A phenylalanine on one helix of a ferredoxin from Desulfonatronum is the landmark of this site, an aromatic ring surrounded by small side chains and exposed backbone. The binder is an antibody Fv with a heavy chain (HC) and a light chain (LC), each numbered sequentially. Residues without a chain label belong to the target. Every structure and every verdict on binding here comes from a computed prediction, and none from measurement.

Target sequence: MTNTKQSTNKADLELDLEHCSGCQACLEMCPEVFGWDDNLDKPVLKESSGPRDQVLQVAAFCPMDCIRVAGWKRDW

Starting design: VH: EVQLVESGGGLVQPGGSLRLSCAASGFTLSSDQIHWVRQAPGKGLEWVASIVLDLDYTSYADSVKGRFTISADTSKNTAYLQMNSLRAEDTAVYYCARFGRVYDSSGHYTRIIDYWGQGTLVTVSS VL: DIQMTQSPSSLSASVGDRVTITCRASQSISNLLAWYQQKPGKAPKLLIYSASTLQSGVPSRFSGSRSGTDFTLTISSLQPEDFATYYCQQTLGLPLTFGQGTKVEIK

Co-folded model of the target and the binder:
């Protein structure tokens, strides 16, 4: 996989919902990427990628860090 | 106890530069988010810039893009706002603010500005 | 960008009055709305977040509510120390945007 910051304005993402509290912020922020599972009260992905800045913002604003963005590390 | 202390404000001529500092204590900067918010004299609040270190993510208001740079030094637990090409309309009190994680009465976690610094005044005048 | 339209811009009221301040979002923001109080020369102070959750240490005369994209801050019995400017803020995303403020003056 070739994912460079200079060559694309898209970012790939995955959900890790173990700690998701169901706040729906991701759905409100980016409804083209996120849908909602009413049975689980948790988000689902409609798309596996979205605009880079939107995806990073949604990941930053998730209070339980449920959104993993490919190529971005949290090594602190 | 969580604290944020801004410094570096002052009087500067148009076109000049200043560097603001936001010294954090009571939490680790790299595990939270810092936002700069400004308030012009007699005016409302305006978001300026954000840094989220664990995502290597920064964002800027359109009014400051290309002129301001937000950064951090984790060894000093301090965030910075480098302000270049300053204009009269940049005159404001500049607050740094933590965008922290909190629990609400509906049983959800959310993020809000839970702590503000005292502010530092930047005056851009001839 | 999400615009926050706050009203009124100012009001005068007597001690003991019920005061209502409103804020409207230009799009759905769920309950992701905070209210701040700011006194002259001071940083803003968080009163309410998630539309209706009262911050620790804030008197119970303050309350918040939501109806769709309309949000209300209520002070049930105005006290002299409530002289301040109040701001709403959406907390959904960037740019973080604030209402224009409501200055509350005590008669």
């Amino acid at each position: 996989m070739t994912n460079t910051k200079q060559s694309t304005n898209k970012a790939d993402l995955e959900l890790d919902l173990e700690h998701c509290s169901g706040c729906q912020a991701c759905l409100e922020m980016c409804p083209e990427v996120f849908g909602w599972d009413d049975n689980l009260d948790k988000p689902v992905l409609k798309e596996s990628s979205g605009p880079r800045d939107q995806v990073l913002q949604v990941a930053a604003f998730c209070p339980m860090d449920c959104i993993r963005v490919a190529g971005w590390k949290r090594d602190w | 106890e969580v604290q944020l202390v801004e410094s570096g404000g002052g009087l500067v001529q148009p076109g000049g530069s200043l560097r603001l500092s936001c010294a954090a204590s009571g939490f680790t900067l790299s595990s939270d988010q810092i936002h700069w918010v400004r308030q012009a004299p007699g005016k409302g609040l305006e978001w300026v810039a954000s840094i989220v270190l664990d995502l290597d993510y920064t964002s800027y208001a359109d009014s400051v893009k290309g002129r301001f740079t937000i950064s951090a030094d984790t060894s000093k637990n301090t965030a910075y706002l480098q302000m270049n090409s300053l204009r009269a309309e940049d005159t404001a009190v500049y607050y740094c603010a933590r965008f922290g994680r909190v629990y609400d009465s509906s049983g959800h976690y959310t993020r809000i500005i839970d702590y503000w610094g005292q502010g530092t005044l930047v005056t851009v005048s001839s | 960008d999400i615009q926050m339209t706050q009203s009124p811009s100012s009001l005068s009221a007597s001690v003991g009055d019920r005061v209502t301040i409103t804020c409207r979002a230009s799009q759905s923001i769920s309950n992701l709305l905070a209210w701040y109080q700011q006194k002259p020369g001071k940083a803003p102070k968080l009163l309410i977040y998630s539309a209706s959750t009262l911050q620790s240490g804030v008197p119970s005369r303050f309350s918040g509510s939501r109806s769709g994209t309309d949000f209300t801050l209520t002070i049930s019995s105005l006290q002299p120390e409530d002289f301040a400017t109040y701001y709403c803020q959406q907390t959904l995303g960037l740019p973080l945007t604030f209402g224009q403020g409501t200055k509350v003056e005590i008669k």

That phenylalanine is Phe61. In the starting model, HC Phe99, HC Arg111, LC Leu94 and LC Leu96 gather around it. HC loop H2 lies along Leu56 to Ala60, loop H3 reaches Pro63 and Met64, and LC Leu92 covers Ala25, Glu28 and Met29. Each candidate makes one edit to the reference, the best design so far, and is compared with it.

We begin with HC Phe99Arg, in loop H3, where the original ring rests against Phe61. The edit is predicted to be helpful. Arginine keeps that contact and adds hydrogen bonds to the backbone of Ala60 and Phe61, probably because it pairs a long hydrocarbon stem with a tip rich in donors. Nearby, HC His35 meets Phe61 and HC Tyr109 bonds to Asp65, while HC His108 leaves Ser21. This candidate becomes the reference.

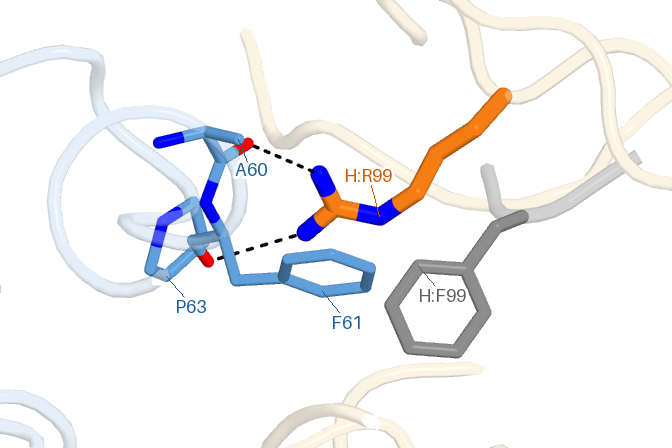
HC Phe99Arg beside Ala60, Phe61 and Pro63, with the old side chain gray, the new one orange and target residues blue. Throughout, dashed lines are the polar contacts of just the one model drawn; the text follows the consensus of the predictions, so the two can differ.

HC Leu55Thr alters a leucine in H2 that nestles among Leu56, Ala59, Ala60 and Trp72, its backbone hydrogen-bonded to Trp72. Predicted affinity is far lower, and the complex can no longer be modelled reliably. Threonine is shorter and partly polar, so it plausibly cannot fill this hydrophobic patch.

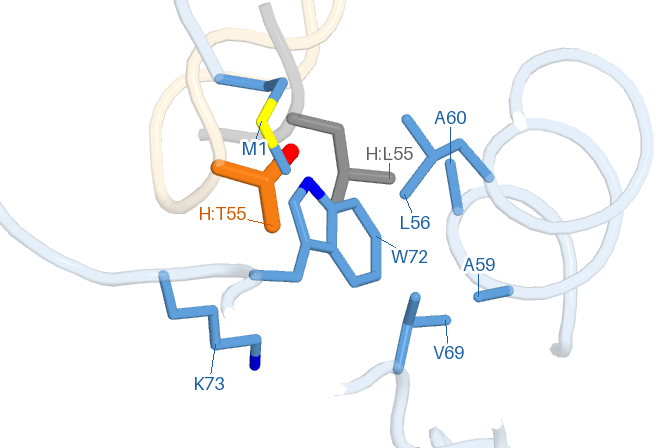
HC Leu55Thr with Leu56, Ala59, Ala60, Val69 and Trp72.

Next comes HC Arg111Trp. This H3 arginine lies against Pro63 and Asp65, with a backbone-to-backbone hydrogen bond to the former and a salt bridge to the latter. The candidate ranks lower. Tryptophan still touches Pro63 and hydrogen-bonds to Asp65, but HC His35 loses Phe61 and HC Arg99 loses its bond to that residue's backbone. The bulky ring may disturb its neighbors.

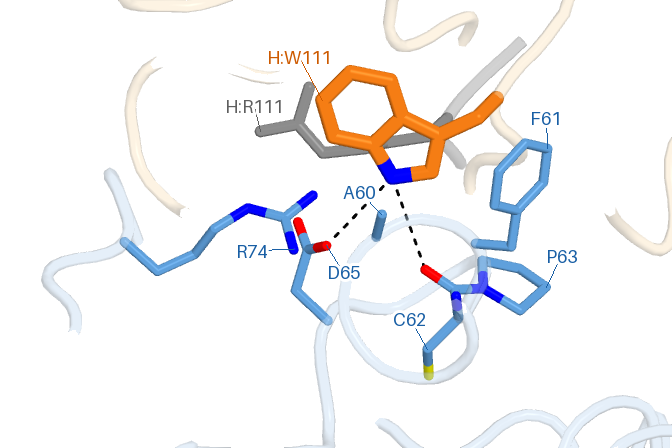
HC Arg111Trp with Phe61, Pro63 and Asp65.

In loop H1, HC Gln33Ile replaces an amide that hydrogen-bonds to the backbone of Ala60. The change is predicted to be harmful. Isoleucine makes nonpolar contact with Ala60 and Phe61 but has no donor to offer, and HC Leu55 slips off Ala59. Covering a backbone polar group seems a poor substitute for bonding to it.

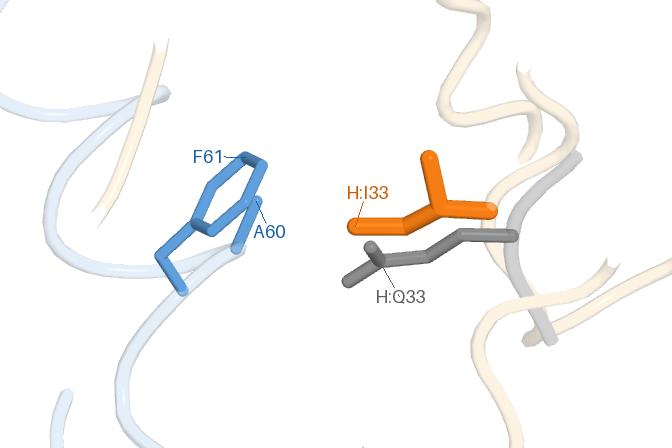
HC Gln33Ile with Ala60 and Phe61.

HC Arg101Glu reverses the charge of an H3 residue that forms a salt bridge with Asp65. This candidate ranks far lower, and its placement on the target is too uncertain to read. Repulsion is the likely cause, since the edit would set one carboxylate near another.

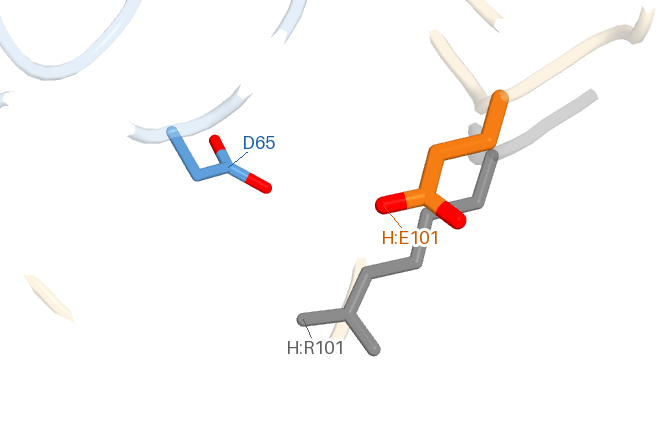
HC Arg101Glu with Asp65.

Back in H2, HC Tyr57Arg exchanges a ring that lies on Leu56 and Gln57 for a flexible cation. Predicted affinity falls sharply, and no trustworthy binding geometry emerges. A flat ring probably covers this helix face better, and the target's nearby Arg52 may make a positive charge unwelcome.

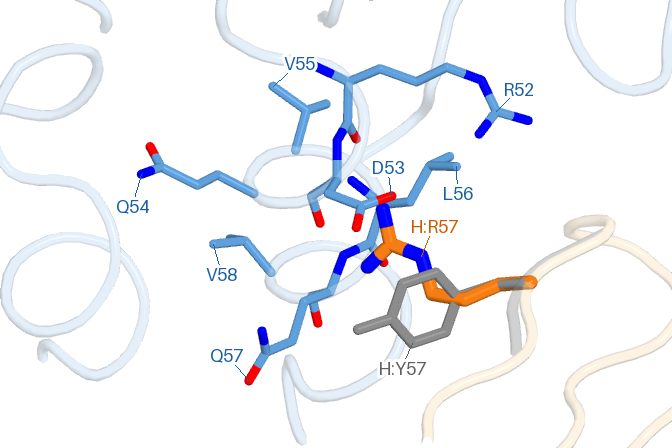
HC Tyr57Arg, laid onto the earlier design's pose, with Arg52, Asp53, Leu56 and Gln57.

Turning to loop L1, LC Ser30Phe replaces a serine that touches Cys23 and hydrogen-bonds to its backbone. The edit is predicted to be harmless, though it brings no gain. The ring settles on Gln24 and Glu28, and LC Gln27 picks up a hydrogen bond to Glu28. These contacts may offset those given up at Cys23.

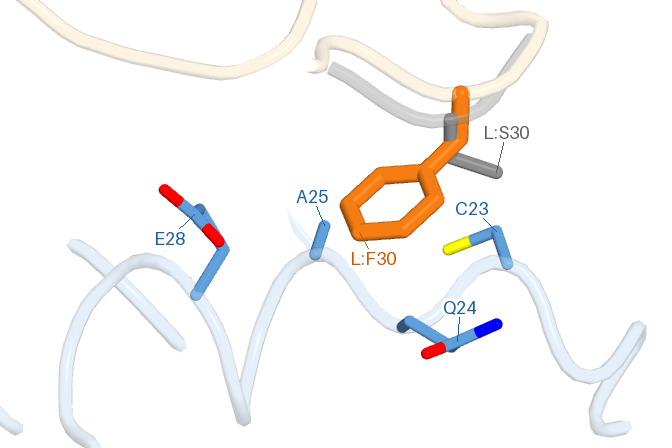
LC Ser30Phe with Cys23, Gln24, Ala25 and Glu28.

LC Ser30Thr adds just a methyl group to the same serine at Cys23. The candidate ranks about level with the reference. Threonine preserves the hydrogen bond and also touches Gln24, while LC Leu32 shifts from Cys23 toward Pro63. With both a small hydroxyl and a large ring accepted, the position appears permissive, and serine stays.

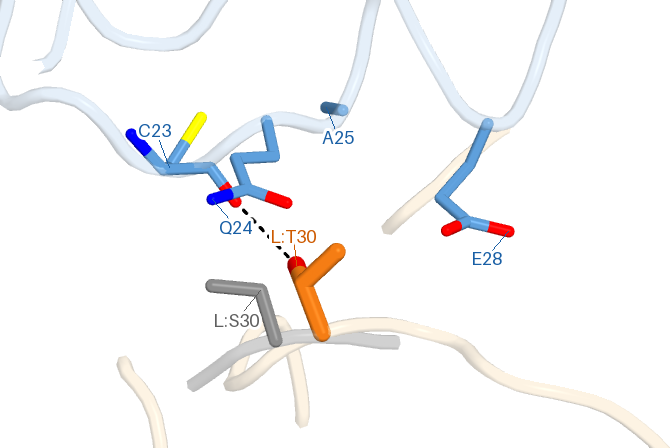
LC Ser30Thr with Cys23, Gln24, Ala25 and Glu28.

HC Leu55Asn puts an amide of roughly leucine's shape among Leu56, Ala59, Ala60 and Trp72. It is predicted to be severely harmful and leaves no dependable model of the complex. Taken with the threonine result, this suggests that shape alone is insufficient and that the patch needs a nonpolar partner.

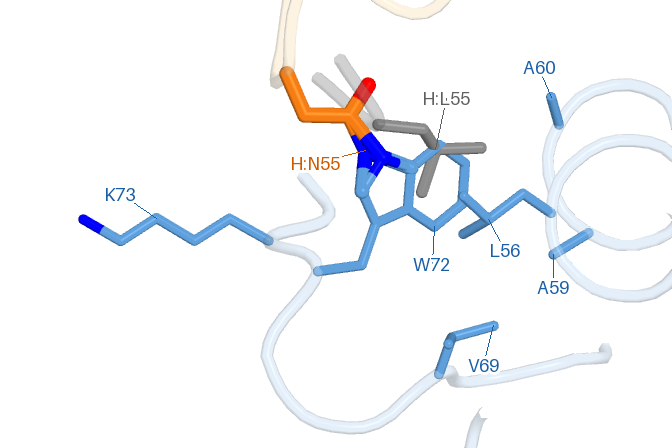
HC Leu55Asn with Leu56, Ala59, Ala60, Val69 and Trp72.

With HC Arg99Tyr, an aromatic ring returns where arginine touches Phe61 and bonds to the backbone of Ala60 and Phe61. Predicted affinity is lower. Tyrosine keeps the contact with Phe61 but makes neither hydrogen bond, and new contacts of HC Asp54 with Arg74 and HC Tyr109 with Met64 do not compensate. As with phenylalanine, ring contact alone seems to be worth less.

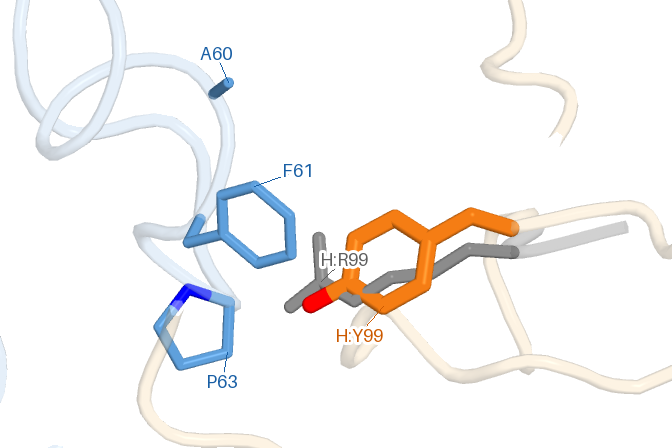
HC Arg99Tyr with Ala60, Phe61 and Pro63.

HC Arg111Asn shortens and neutralizes the residue that holds Pro63 and forms a salt bridge with Asp65. The ranking is essentially unchanged, and arginine stays. Asparagine touches Pro63 and bonds to the backbone of Phe61, while HC Arg101 gains a bond to the backbone of Pro63. The salt bridge thus looks replaceable, which points to bulk more than lost charge as tryptophan's problem.

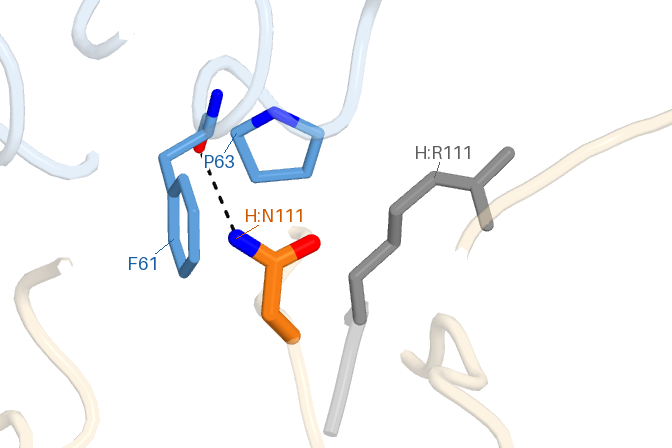
HC Arg111Asn with Phe61 and Pro63, the old binder laid onto the new pose.

HC Asp56Glu lengthens an acidic H2 side chain that leans on Trp72. Predicted affinity hardly moves. Glutamate leans on the same ring and finds no new partner, so the extra methylene apparently adds nothing. It is not kept.

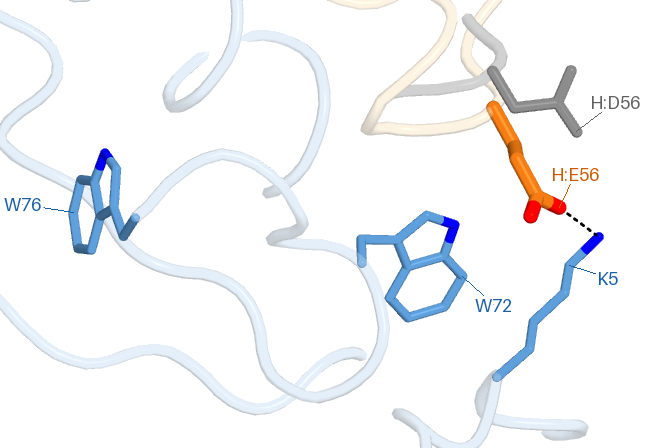
HC Asp56Glu with Lys5, Trp72 and Trp76.

HC Arg99Gln offers a shorter, neutral donor in place of the arginine bonded to the backbone of Ala60 and Phe61. This candidate ranks below the reference. Glutamine touches Phe61 but forms neither bond, and HC Tyr109 loses its bond to Asp65. Polarity alone seems inadequate here; arginine's reach, and perhaps its charge, set it apart from the other residues tried.

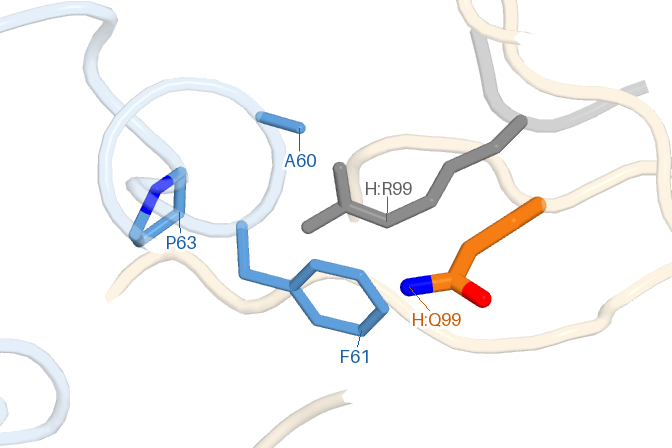
HC Arg99Gln with Ala60, Phe61 and Pro63.

LC Leu32Phe enlarges an L1 residue that sits against Cys23 and Ala25. The edit is predicted to be harmful. Phenylalanine retains Cys23 but loses Ala25, and LC Ser30 no longer bonds to the backbone of Cys23. The rigid ring probably fits this spot less well than a branched aliphatic chain.

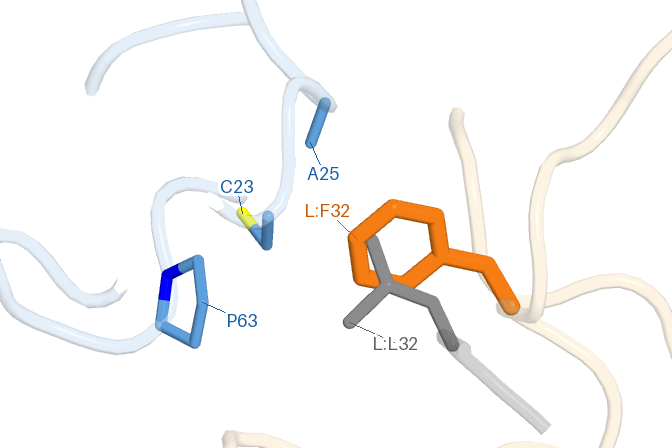
LC Leu32Phe with Cys23, Ala25 and Pro63.

In H3, HC His108Asn changes a residue that only grazes His19. It is predicted to be harmless and is not adopted. Asparagine is just as distant, as suits a peripheral position. The bond from LC Ser30 to Cys23 disappears here too, so its loss alone is unlikely to explain the previous result.

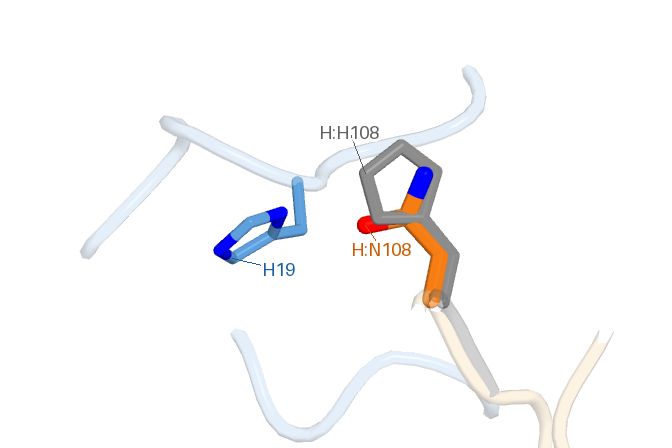
HC His108Asn with His19.

HC Asp54Tyr swaps a small H2 acid, which touches Lys73 in the reference, for an aromatic ring. Predicted affinity is higher. Tyrosine lies against Trp72 and Trp76, and H3 joins in: HC Arg101 touches Trp76, HC Tyr109 hydrogen-bonds to it, and HC His108 closes on His19. HC Leu55 gives up its backbone bond to Trp72. The ring likely helps gather the target's tryptophan-bearing tail into the interface. This candidate is the new reference.

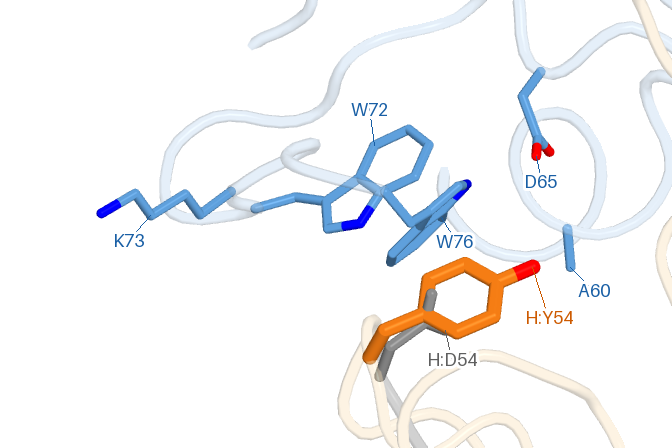
HC Asp54Tyr with Trp72, Lys73 and Trp76.

On that background, HC Asp56Asn removes the charge from a residue now only faintly in contact with Arg52 and Leu56. The candidate ranks alongside the reference, so aspartate remains. Asparagine makes the same marginal contacts. Since neither extra length nor neutrality changes the prediction, this side chain probably contributes little.

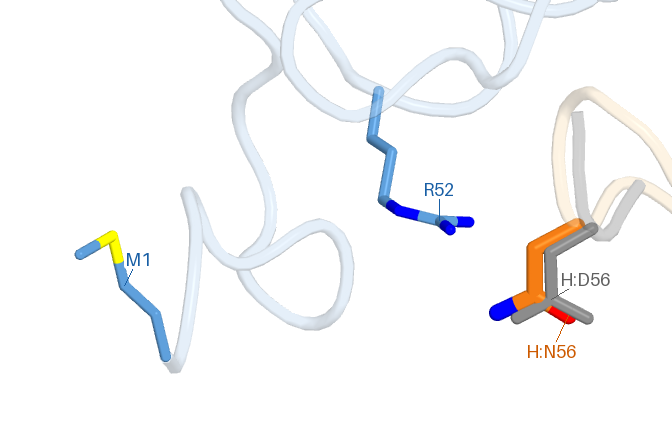
HC Asp56Asn with Met1 and Arg52.

LC Leu32Ala trims the leucine that rests on Cys23 to a methyl group. The result ranks lower. Alanine has no consistent contact with the target, LC Ser30 sits less closely on Cys23, and HC Tyr109 less closely on Trp76. Given the earlier phenylalanine result, the position seems to call for a side chain of about leucine's size.

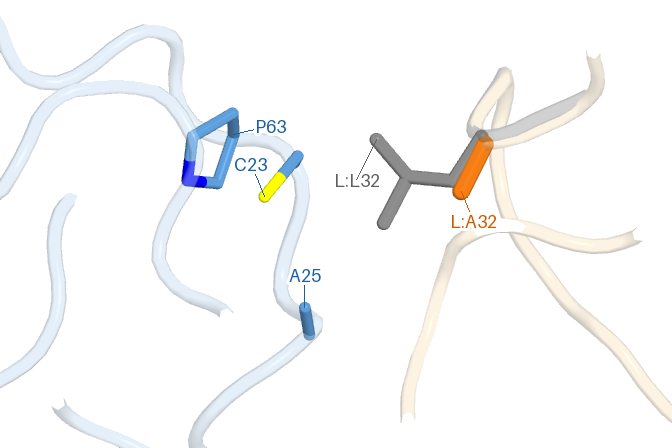
LC Leu32Ala with Cys23, Ala25 and Pro63.

The best design overall carries HC Phe99Arg and HC Asp54Tyr. It ranks far above the starting design, and its interface is predicted with confidence.

Final design: VH: EVQLVESGGGLVQPGGSLRLSCAASGFTLSSDQIHWVRQAPGKGLEWVASIVLYLDYTSYADSVKGRFTISADTSKNTAYLQMNSLRAEDTAVYYCARRGRVYDSSGHYTRIIDYWGQGTLVTVSS VL: DIQMTQSPSSLSASVGDRVTITCRASQSISNLLAWYQQKPGKAPKLLIYSASTLQSGVPSRFSGSRSGTDFTLTISSLQPEDFATYYCQQTLGLPLTFGQGTKVEIK

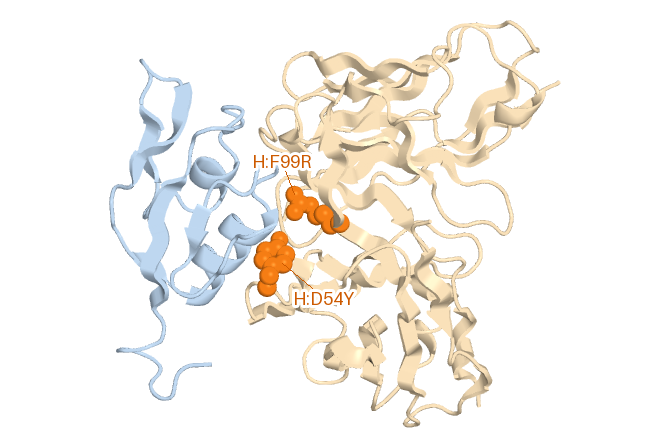
The whole final complex, with the target pale blue, the binder pale orange and the side chains that differ from the start as orange spheres.

At the center of this site, the predictions favor enclosing Phe61 while hydrogen-bonding to the backbone beside it. Arginine at HC 99 and glutamine at HC 33 supply the donors. HC His35, LC Leu94 and LC Leu96 complete the enclosure, although they were never varied.

Around that center, the predictions favor nonpolar surfaces of matching shape: leucine at HC 55 for the patch formed by Leu56, Ala59, Ala60, Val69 and Trp72, tyrosine at HC 57 over Leu56 and Gln57, tyrosine at HC 54 against Trp72 and Trp76, and leucine at LC 32 on Cys23. Near Asp65, arginine is preferred to glutamate at HC 101, while HC 111 accepts arginine or asparagine. LC 30, HC 56 and HC 108 tolerate the edits tried without benefiting from them.

The largest predicted losses come from a polar residue at HC 55, arginine at HC 57 and an acid at HC 101. The predictions also argue against tryptophan at HC 111, a much larger or smaller residue at LC 32, and any side chain at HC 33 or HC 99 that touches Phe61 without bonding to the neighboring backbone.